# Mutations in an antibody Fv against serine O-acetyltransferase

The target is serine O-acetyltransferase from Eubacteriales: MLHHGLAGIIIAPNVHIGKNVTIFQHVTICKDNPEKMTYIDDNVIIGAGAVIMNNVHIGAGAKIGANSVVMCDVPANATAVGIPARIIQK

The starting Fv, numbered sequentially along each chain: VH: QVQLVESGGNVVQPGRSLRLSCTASGFTFGEYIMHWVRQAPDKGLEWVAIIWNGGGNKFYADSVKGRFTISRDNSKDTLYLQMNSLRAEDTAVYYCAKEQSKTVEPSALEVWGQGTTVTVSS VL: DIQMTQSPSTLSASVGDRVTITCRASQSVYFVLAWYQQKPGKAPKLLIYKADNLQSGVPSRFSGSGSGTEFTLTISGLQPDDFATYYCQQLLFGFTFGQGTKVEIK

Folding the sequences together gives this model.
Amino acid sequence: MLHHGLAGIIIAPNVHIGKNVTIFQHVTICKDNPEKMTYIDDNVIIGAGAVIMNNVHIGAGAKIGANSVVMCDVPANATAVGIPARIIQK
Amino acid sequence: QVQLVESGGNVVQPGRSLRLSCTASGFTFGEYIMHWVRQAPDKGLEWVAIIWNGGGNKFYADSVKGRFTISRDNSKDTLYLQMNSLRAEDTAVYYCAKEQSKTVEPSALEVWGQGTTVTVSS
Amino acid sequence: DIQMTQSPSTLSASVGDRVTITCRASQSVYFVLAWYQQKPGKAPKLLIYKADNLQSGVPSRFSGSGSGTEFTLTISGLQPDDFATYYCQQLLFGFTFGQGTKVEIK
């Protein structure tokens, strides 16, 4: 679901987006290998201004913090925040 | 035994280039995220650059972006810092440092080299 | 950018004292914070990671606490080996160090 429509959202080709994905404004999804897929599974939330880099798999239900830069796979249901994004669990 | 050894520090004039090396041993170098950190004389620590274990993802401090390039050769267990257009404010001891983890888990700079000294003066 | 501010900048203490150093972040870094010890002419040494986890080989008199924007390094029963400069570092958004805290002999 695009909470603010397509305002400032950039998505590279060959990106699979699952069901019930929420992408906030100014999110960029790009790749380091344009021929490979990036996967964003069901129920993922991507916070405003986040950048998804590389060819990554973002697991179902994961949450990406605002202004974060995701460079590696994110496990299902994990919350990843930062530049580069890291799992904030304690 | 985990060890990092920097080399290539020298005295150079402003505008010149220098390449630092950091040789790793005692761990699987290619699995770990690596950093460069510097410290000017009688000053605190300043982060310089990070490179991901595969070598493709890199970030730089604003103070060096466009002038410095971090790279690695995992077949030689060696980290590099190419420093171009050197300035007096780049004068520092340069350390390489290894993160605890190569994954998305929060980490810290676990192992440091002893440093190599770069002096930029006219 | 996240600013990291340590206090105090310099601290005079005696062997046996309990020493507390604080580090404040300009915005939340959750628990993604480390503490380092540095002696003159030496490389920094990791003491604490993830705010309150003691690095292997570090004496148990060192402890860390805090989350979000305020963090504390505590040395319980200061030893002669502990006179050094201490740095905090956030690793969440960038990799910013605090300006350092020098612990000196009183």
């Amino acid at each position: 679901m695009l909470h603010h429509g397509l305002a400032g959202i950039i998505i590279a080709p060959n990106v699979h987006i699952g069901k019930n994905v929420t992408i906030f404004q100014h999110v960029t999804i790009c790749k380091d290998n344009p021929e490979k897929m990036t996967y964003i599974d069901d129920n993922v939330i991507i916070g405003a201004g986040a950048v998804i880099m590389n060819n990554v798999h973002i697991g179902a239900g994961a949450k990406i913090g605002a202004n974060s830069v995701v460079m590696c796979d994110v496990p299902a249901n994990a919350t990843a925040v930062g530049i580069p994004a890291r799992i904030i669990q304690k | 035994q985990v060890q990092l050894v920097e080399s290539g520090g020298n005295v150079v004039q402003p505008g010149r280039s220098l390449r630092l090396s950091c040789t790793a041993s005692g761990f699987t170098f290619g699995e770990y995220i690596m950093h460069w950190v510097r410290q000017a004389p009688d000053k605190g620590l300043e982060w310089v650059a990070i490179i991901w274990n595969g070598g493709g993802n890199k970030f730089y401090a604003d103070s060096v972006k466009g002038r410095f390039t971090i790279s690695r050769d995992n077949s030689k267990d060696t980290l590099y810092l190419q420093m171009n257009s050197l300035r007096a404010e780049d004068t520092a001891v340069y350390y390489c440092a290894k993160e605890q983890s190569k994954t998305v888990e929060p980490s810290a700079l676990e192992v440091w080299g002893q440093g190599t000294t770069v002096t930029v003066s006219s | 950018d996240i600013q990291m501010t340590q206090s105090p900048s310099t601290l005079s203490a005696s062997v046996g004292d309990r020493v507390t150093i604080t580090c404040r972040a300009s915005q939340s870094v959750y628990f993604v914070l480390a503490w380092y010890q540095q002696k003159p002419g030496k490389a920094p040494k990791l003491l604490i990671y993830k705010a309150d986890n003691l690095q292997s080989g570090v004496p148990s008199r060192f402890s860390g606490s805090g989350s979000g924007t305020e963090f504390t390094l505590t040395i319980s029963g200061l030893q002669p080996d502990d006179f050094a400069t201490y740095y905090c570092q956030q690793l969440l958004f960038g990799f910013t160090f605090g300006q350092g805290t020098k612990v000196e002999i009183k």

Every structure and binding outcome here comes from computed prediction, not measurement.

## Threonine in place of VH Ser107, methionine in place of VL Phe31

In the starting design, the initial reference, VH Ser107 grazes target Arg86, and VL Phe31 rests against target Ile88, Gln89 and Lys90. Given both mutations, the variant is expected to bind about as well as the reference. Neither new residue holds a steady contact, VH Asn57 leaves target Met71, and VL Asp52 loses its salt bridge to target Lys90. These contacts appear dispensable here.

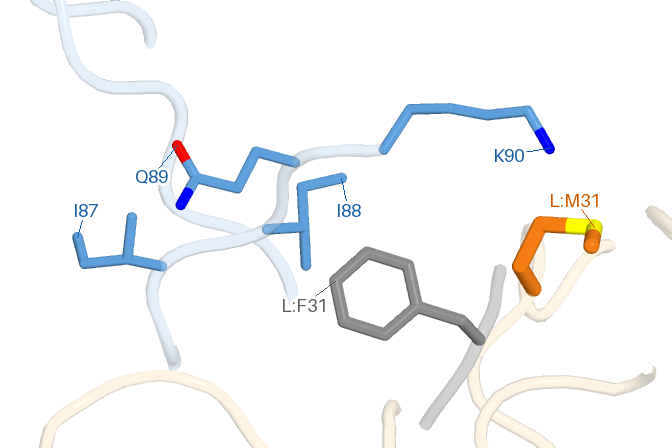
Methionine (orange) in place of VL Phe31 (gray), with target Ile88, Gln89 and Lys90 (blue). These views use one predicted model apiece and draw its polar contacts as dashes; the discussion ignores those that don't recur across predictions.

## Tyrosines in place of VH Pro106 and VL Phe31

VH Pro106 lies against target Ile87, while VL Phe31 covers target Ile88 through Lys90. Following the two mutations, predicted binding is essentially unaltered. VH Tyr106 only brushes target Arg86 and Ile87, and VH Glu105 now meets Ile87. VL Tyr31 keeps target Ile88 and Gln89 and hydrogen-bonds to the latter's backbone, but the Lys90 salt bridge goes. Gains and losses may cancel.

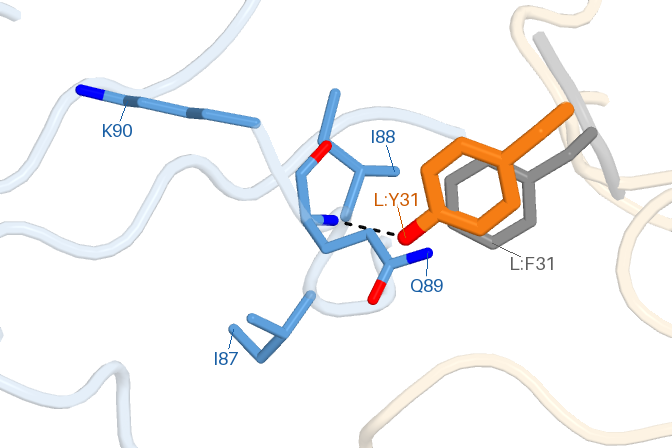
Tyrosine in place of VL Phe31, with target Ile88, Gln89 and Lys90.

## Alanine in place of VL Asp52

VL Asp52, in CDR-L2, pairs with target Lys90. The predicted outcome of alanine here is a loss of binding. Alanine makes no lasting contact, and VH Asn57, VH Pro106 and VL Phe31 release target Met71, Ile87 and Ile88, respectively. Both earlier variants shed the salt bridge without penalty, so this wider loosening is the likelier cause.

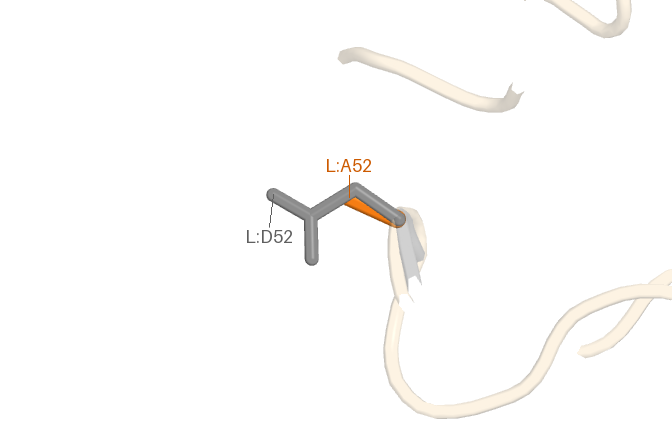
Alanine in place of VL Asp52, with the old binder overlaid on the new pose.

## Leucine in place of VH Glu99

VH Glu99, in CDR-H3, forms a salt bridge with target Arg86. Introducing leucine is predicted to lower binding sharply. The variant cannot be placed reliably on the target, so its contacts are unknown. A hydrocarbon side chain presumably leaves the arginine's positive charge without a partner.

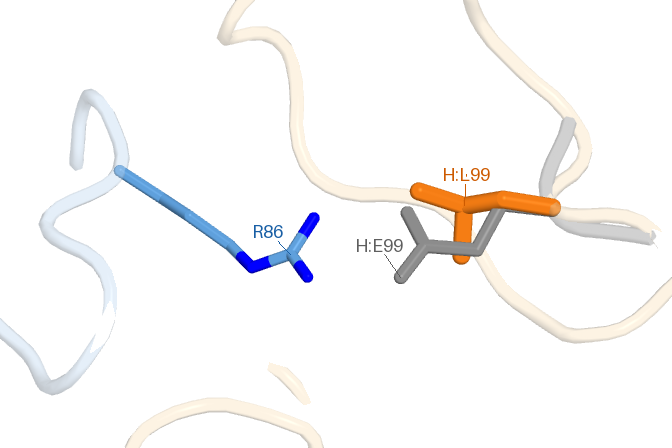
Leucine in place of VH Glu99, overlaid on the earlier pose, with target Arg86.

## Arginine in place of VH Pro106

VH Pro106 makes a nonpolar contact with target Ile87. Given arginine here, the variant is expected to fall far short of the reference in binding. No dependable binding geometry emerges. Since tyrosine is tolerated in a double mutation, positive charge near target Arg86 is a more plausible cause than bulk or the loss of proline.

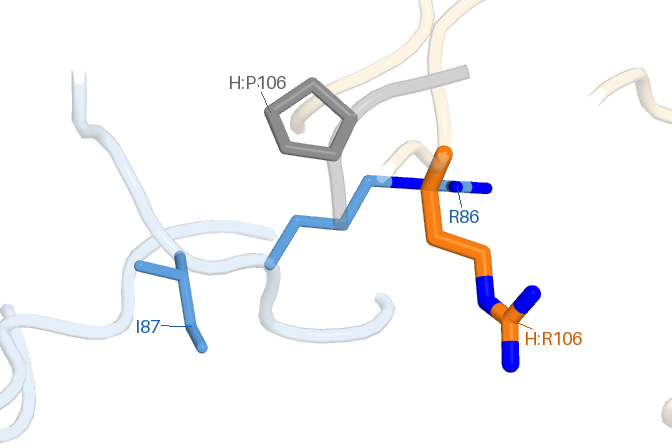
Arginine in place of VH Pro106, overlaid on the earlier pose, with target Arg86 and Ile87.

## Phenylalanine in place of VH Trp52, glutamine in place of VH Val104

VH Trp52, in CDR-H2, covers target Met71, Cys72 and Pro84. VH Val104, in CDR-H3, touches target Cys72 and Ile87 and pairs with the Ile87 backbone. Following both mutations, predicted binding is enhanced, and this variant becomes the reference.

VH Phe52 retains target Cys72 and Pro84. VH Gln104 keeps valine's contacts and adds a hydrogen bond to the target Asp73 backbone, while VH Pro106 leaves target Ile87. The smaller ring may fit better, or the longer, polar glutamine may help; this variant cannot separate them.

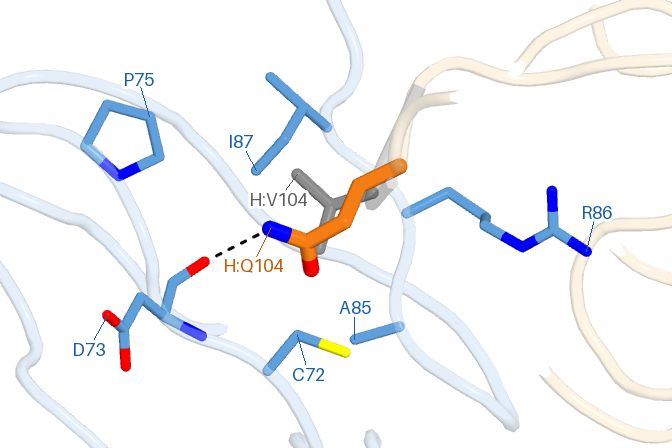
Glutamine in place of VH Val104, with target Cys72, Asp73 and Ile87.

## Histidine in place of VH Asn57

VH Asn57 hydrogen-bonds to target Asn54 and leans on Met71. The outcome of histidine here is no real change in predicted binding. It keeps only Met71, VH Phe52 trades target Cys72 for Met71, and VH Glu105 loses a backbone hydrogen bond to target Arg86. Neither hydrogen bond seems essential.

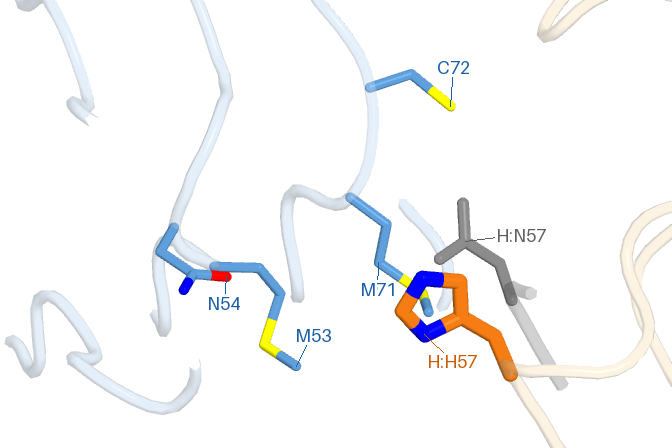
Histidine in place of VH Asn57, with target Asn54, Met71 and Cys72.

## Tyrosine in place of VH Glu99

VH Glu99 supplies the countercharge to target Arg86. Introducing tyrosine is expected to lower binding greatly. Tyrosine hydrogen-bonds to the arginine, which also gains a backbone hydrogen bond from VL Leu91 and loses one from VH Glu105. Together with the leucine result, this suggests that neutral groups cannot replace the negative charge.

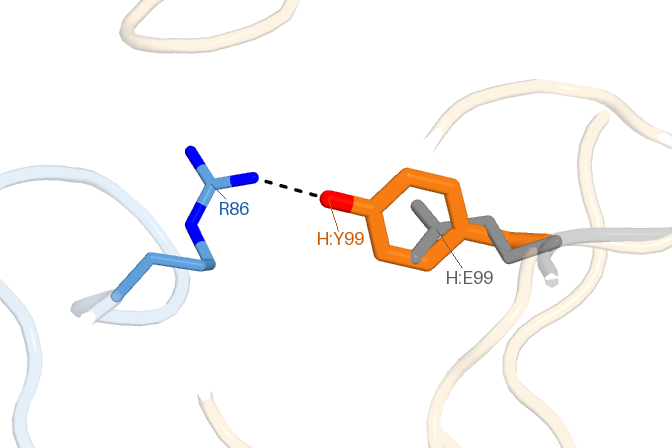
Tyrosine in place of VH Glu99, with target Arg86 and the old binder overlaid on the new pose.

## Alanine in place of VL Gly94

VL Gly94, in CDR-L3, shares a backbone-to-backbone hydrogen bond with target Ile83. Given alanine here, the variant is expected to roughly equal the reference in binding. The bond persists and nothing is added, so the loop apparently has room for a side chain.

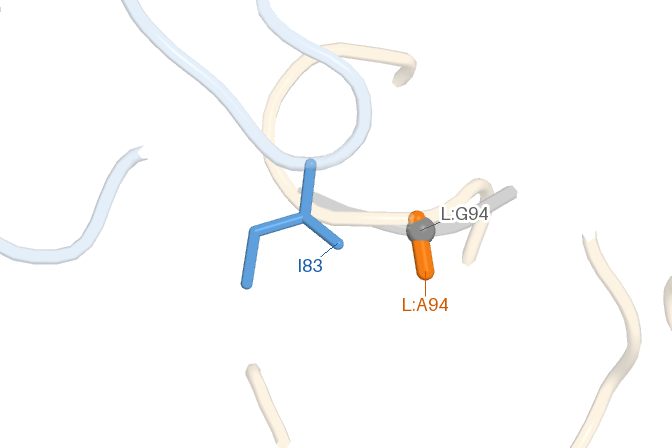
Alanine in place of VL Gly94, with target Ile83.

## Tyrosine in place of VH Phe59

VH Phe59 sits against target Met71, Ile83 and Pro84. Following the change to tyrosine, modelled binding is about the same. The ring holds Ile83 and Pro84 but not Met71, and the hydroxyl seems to find no partner on this nonpolar patch.

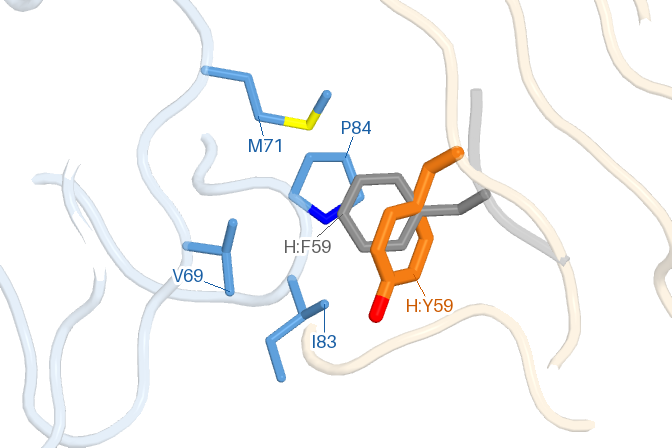
Tyrosine in place of VH Phe59, with target Met71, Ile83 and Pro84.

## Leucine in place of VL Gly94

VL Gly94 meets target Ile83 through its backbone alone. The predicted outcome of leucine here is a gain in binding, and the mutation joins the reference. Leucine keeps the hydrogen bond and nestles against Ile83, while VH Phe52 picks up target Met71 and VL Phe93 reaches target Asn67. Leucine probably buries hydrophobic surface that alanine is too short to reach.

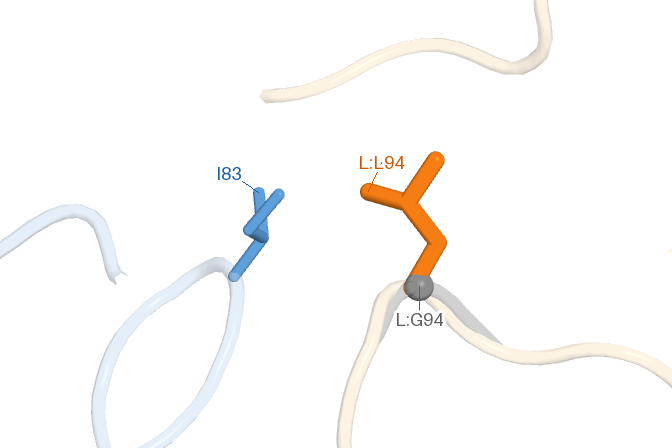
Leucine in place of VL Gly94, with target Ile83.

## Alanine in place of VH Gln104

VH Gln104 touches target Cys72 and Ile87 and hydrogen-bonds to the Asp73 and Ile87 backbones. Introducing alanine is predicted to leave binding intact, and glutamine stays in the reference. Alanine keeps only the Ile87 interactions; VH Glu105 and Pro106 release target Arg86, and VL Phe93 leaves target Asn67. The glutamine side chain thus looks optional, hinting that VH Phe52 contributes more to their joint gain.

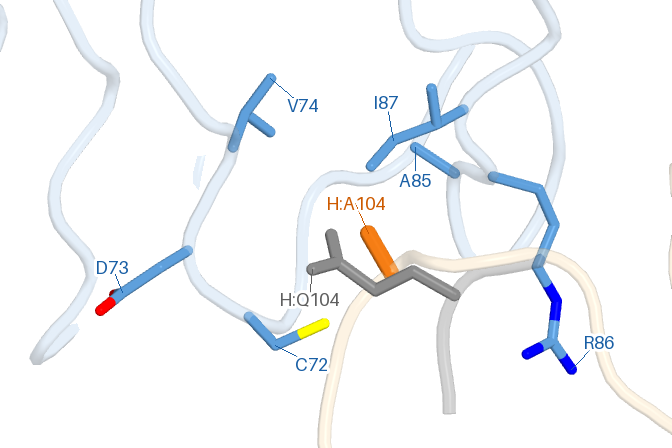
Alanine in place of VH Gln104, with target Cys72, Asp73 and Ile87.

## Glutamate in place of VL Phe31, valine in place of VL Phe93

VL Phe31 touches target Ile88, and VL Phe93 spans target Asn67, Val81, Gly82 and Ile83. Following both mutations, predicted binding is reduced. Glutamate finds no stable partner, and valine reaches only Ile83. VH Phe52 leaves target Met71, though VH Gln104 gains a backbone hydrogen bond to target Arg86. Lost nonpolar coverage is the likely cost, but either mutation could contribute.

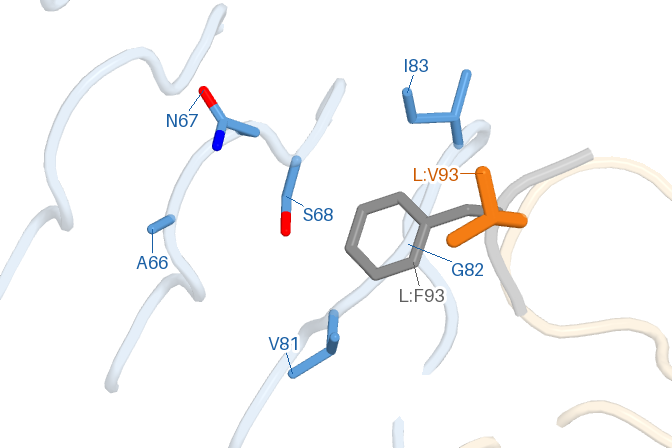
Valine in place of VL Phe93, with target Asn67, Val81, Gly82 and Ile83.

## Leucine in place of VL Phe93

Here VL Phe93, lying across target Asn67 and Val81 through Ile83, changes alone. The outcome of leucine is a large loss of predicted binding. It retains Gly82 and Ile83, and VH Glu105 loses its backbone bond to target Arg86. A flat ring probably covers the surface around glycine better than branched side chains do. The contacts do not explain why this variant fares worse than the one containing valine.

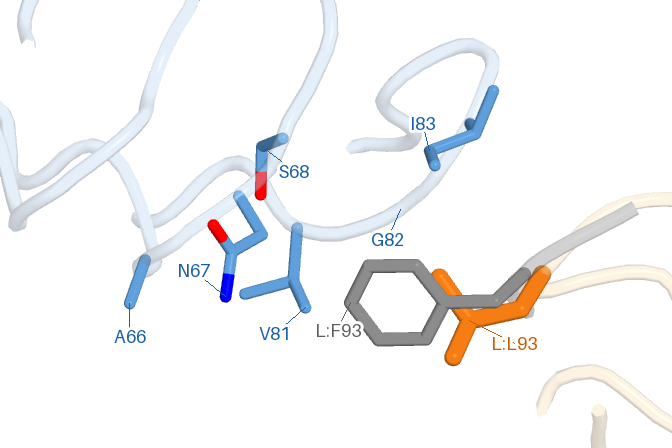
Leucine in place of VL Phe93, with target Asn67, Val81, Gly82 and Ile83.

## Leucine in place of VL Tyr30

VL Tyr30, in CDR-L1, contacts target Ile88 in the starting design but only skims target Val81 in the reference. Introducing leucine is expected to raise binding, and the variant becomes the reference. Leucine settles against Ile88, while VL Phe93 leaves target Asn67. A compact aliphatic side chain may fit beside the isoleucine more readily than tyrosine does.

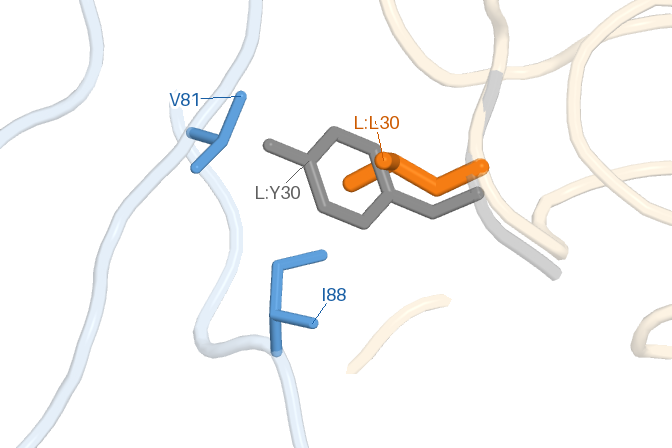
Leucine in place of VL Tyr30, with target Val81 and Ile88.

## Asparagine in place of VH Lys102, aspartate in place of VH Glu110

Neither CDR-H3 residue consistently touches the target. Given both mutations, the variant is expected to match the reference in binding. The replacements also lack steady contacts, which probably explains the result, although VH Glu105 loses its backbone bond to target Arg86.

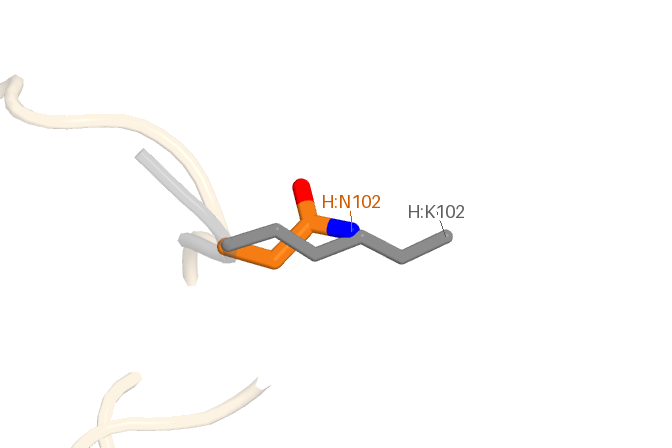
Asparagine in place of VH Lys102.

## Methionine in place of VH Ile33

VH Ile33, in CDR-H1, makes glancing contact with target Arg86. Following the change to methionine, computed binding is effectively unaltered. Methionine is just as peripheral, and VL Phe93 regains target Asn67 without evident benefit.

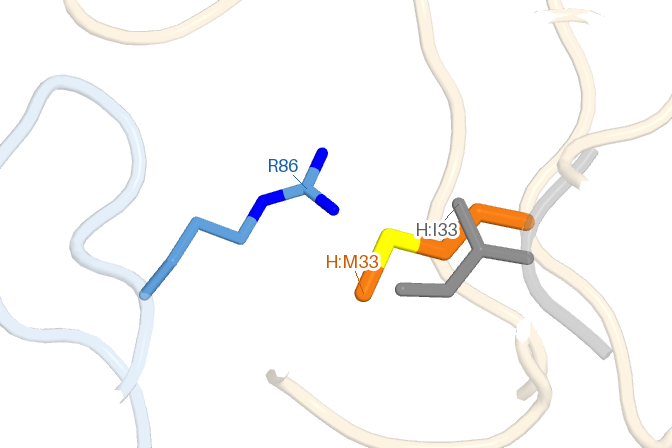
Methionine in place of VH Ile33, with target Arg86.

## What the predictions favor

The best design carries phenylalanine in place of VH Trp52, glutamine in place of VH Val104, and leucines in place of VL Tyr30 and Gly94. Its interface is modelled with confidence, and its predicted binding far exceeds that of the starting design.

Its sequence: VH: QVQLVESGGNVVQPGRSLRLSCTASGFTFGEYIMHWVRQAPDKGLEWVAIIFNGGGNKFYADSVKGRFTISRDNSKDTLYLQMNSLRAEDTAVYYCAKEQSKTQEPSALEVWGQGTTVTVSS VL: DIQMTQSPSTLSASVGDRVTITCRASQSVLFVLAWYQQKPGKAPKLLIYKADNLQSGVPSRFSGSGSGTEFTLTISGLQPDDFATYYCQQLLFLFTFGQGTKVEIK

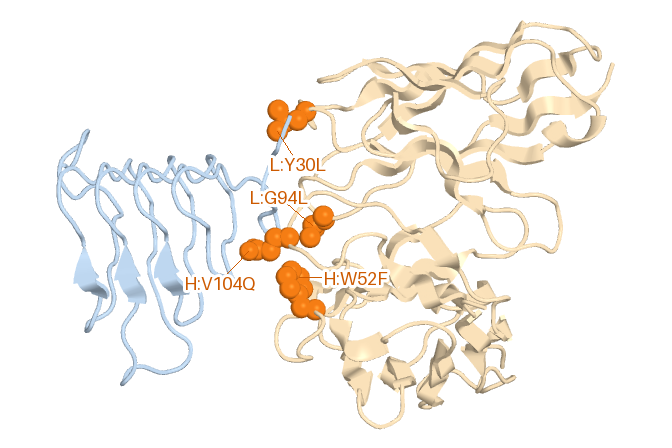
The final complex, with the target pale blue, the binder pale orange and the mutated side chains as orange spheres.

The predictions favor a largely hydrophobic grip on the target loop from Val81 to Gln89, anchored by a negative charge at VH 99 facing target Arg86. Backbone hydrogen bonds tie VL 92 and 94 to target Ile83, and VH 104 to target Ile87, where alanine serves about as well as glutamine.

Around these anchors, they favor phenylalanine at VL 93 over target Val81 through Ile83, and leucines at VL 94 and 30 against target Ile83 and Ile88, respectively. Aromatic rings at VH 52, VH 59 and VL 95 surround target Pro84, though nonaromatic alternatives are untested. VH 33, 57, 102 and 110 tolerate the mutations tried without gaining from them.

The changes to avoid are a neutral residue at VH 99, arginine at VH 106, a branched aliphatic side chain at VL 93 and, less severely, alanine at VL 52.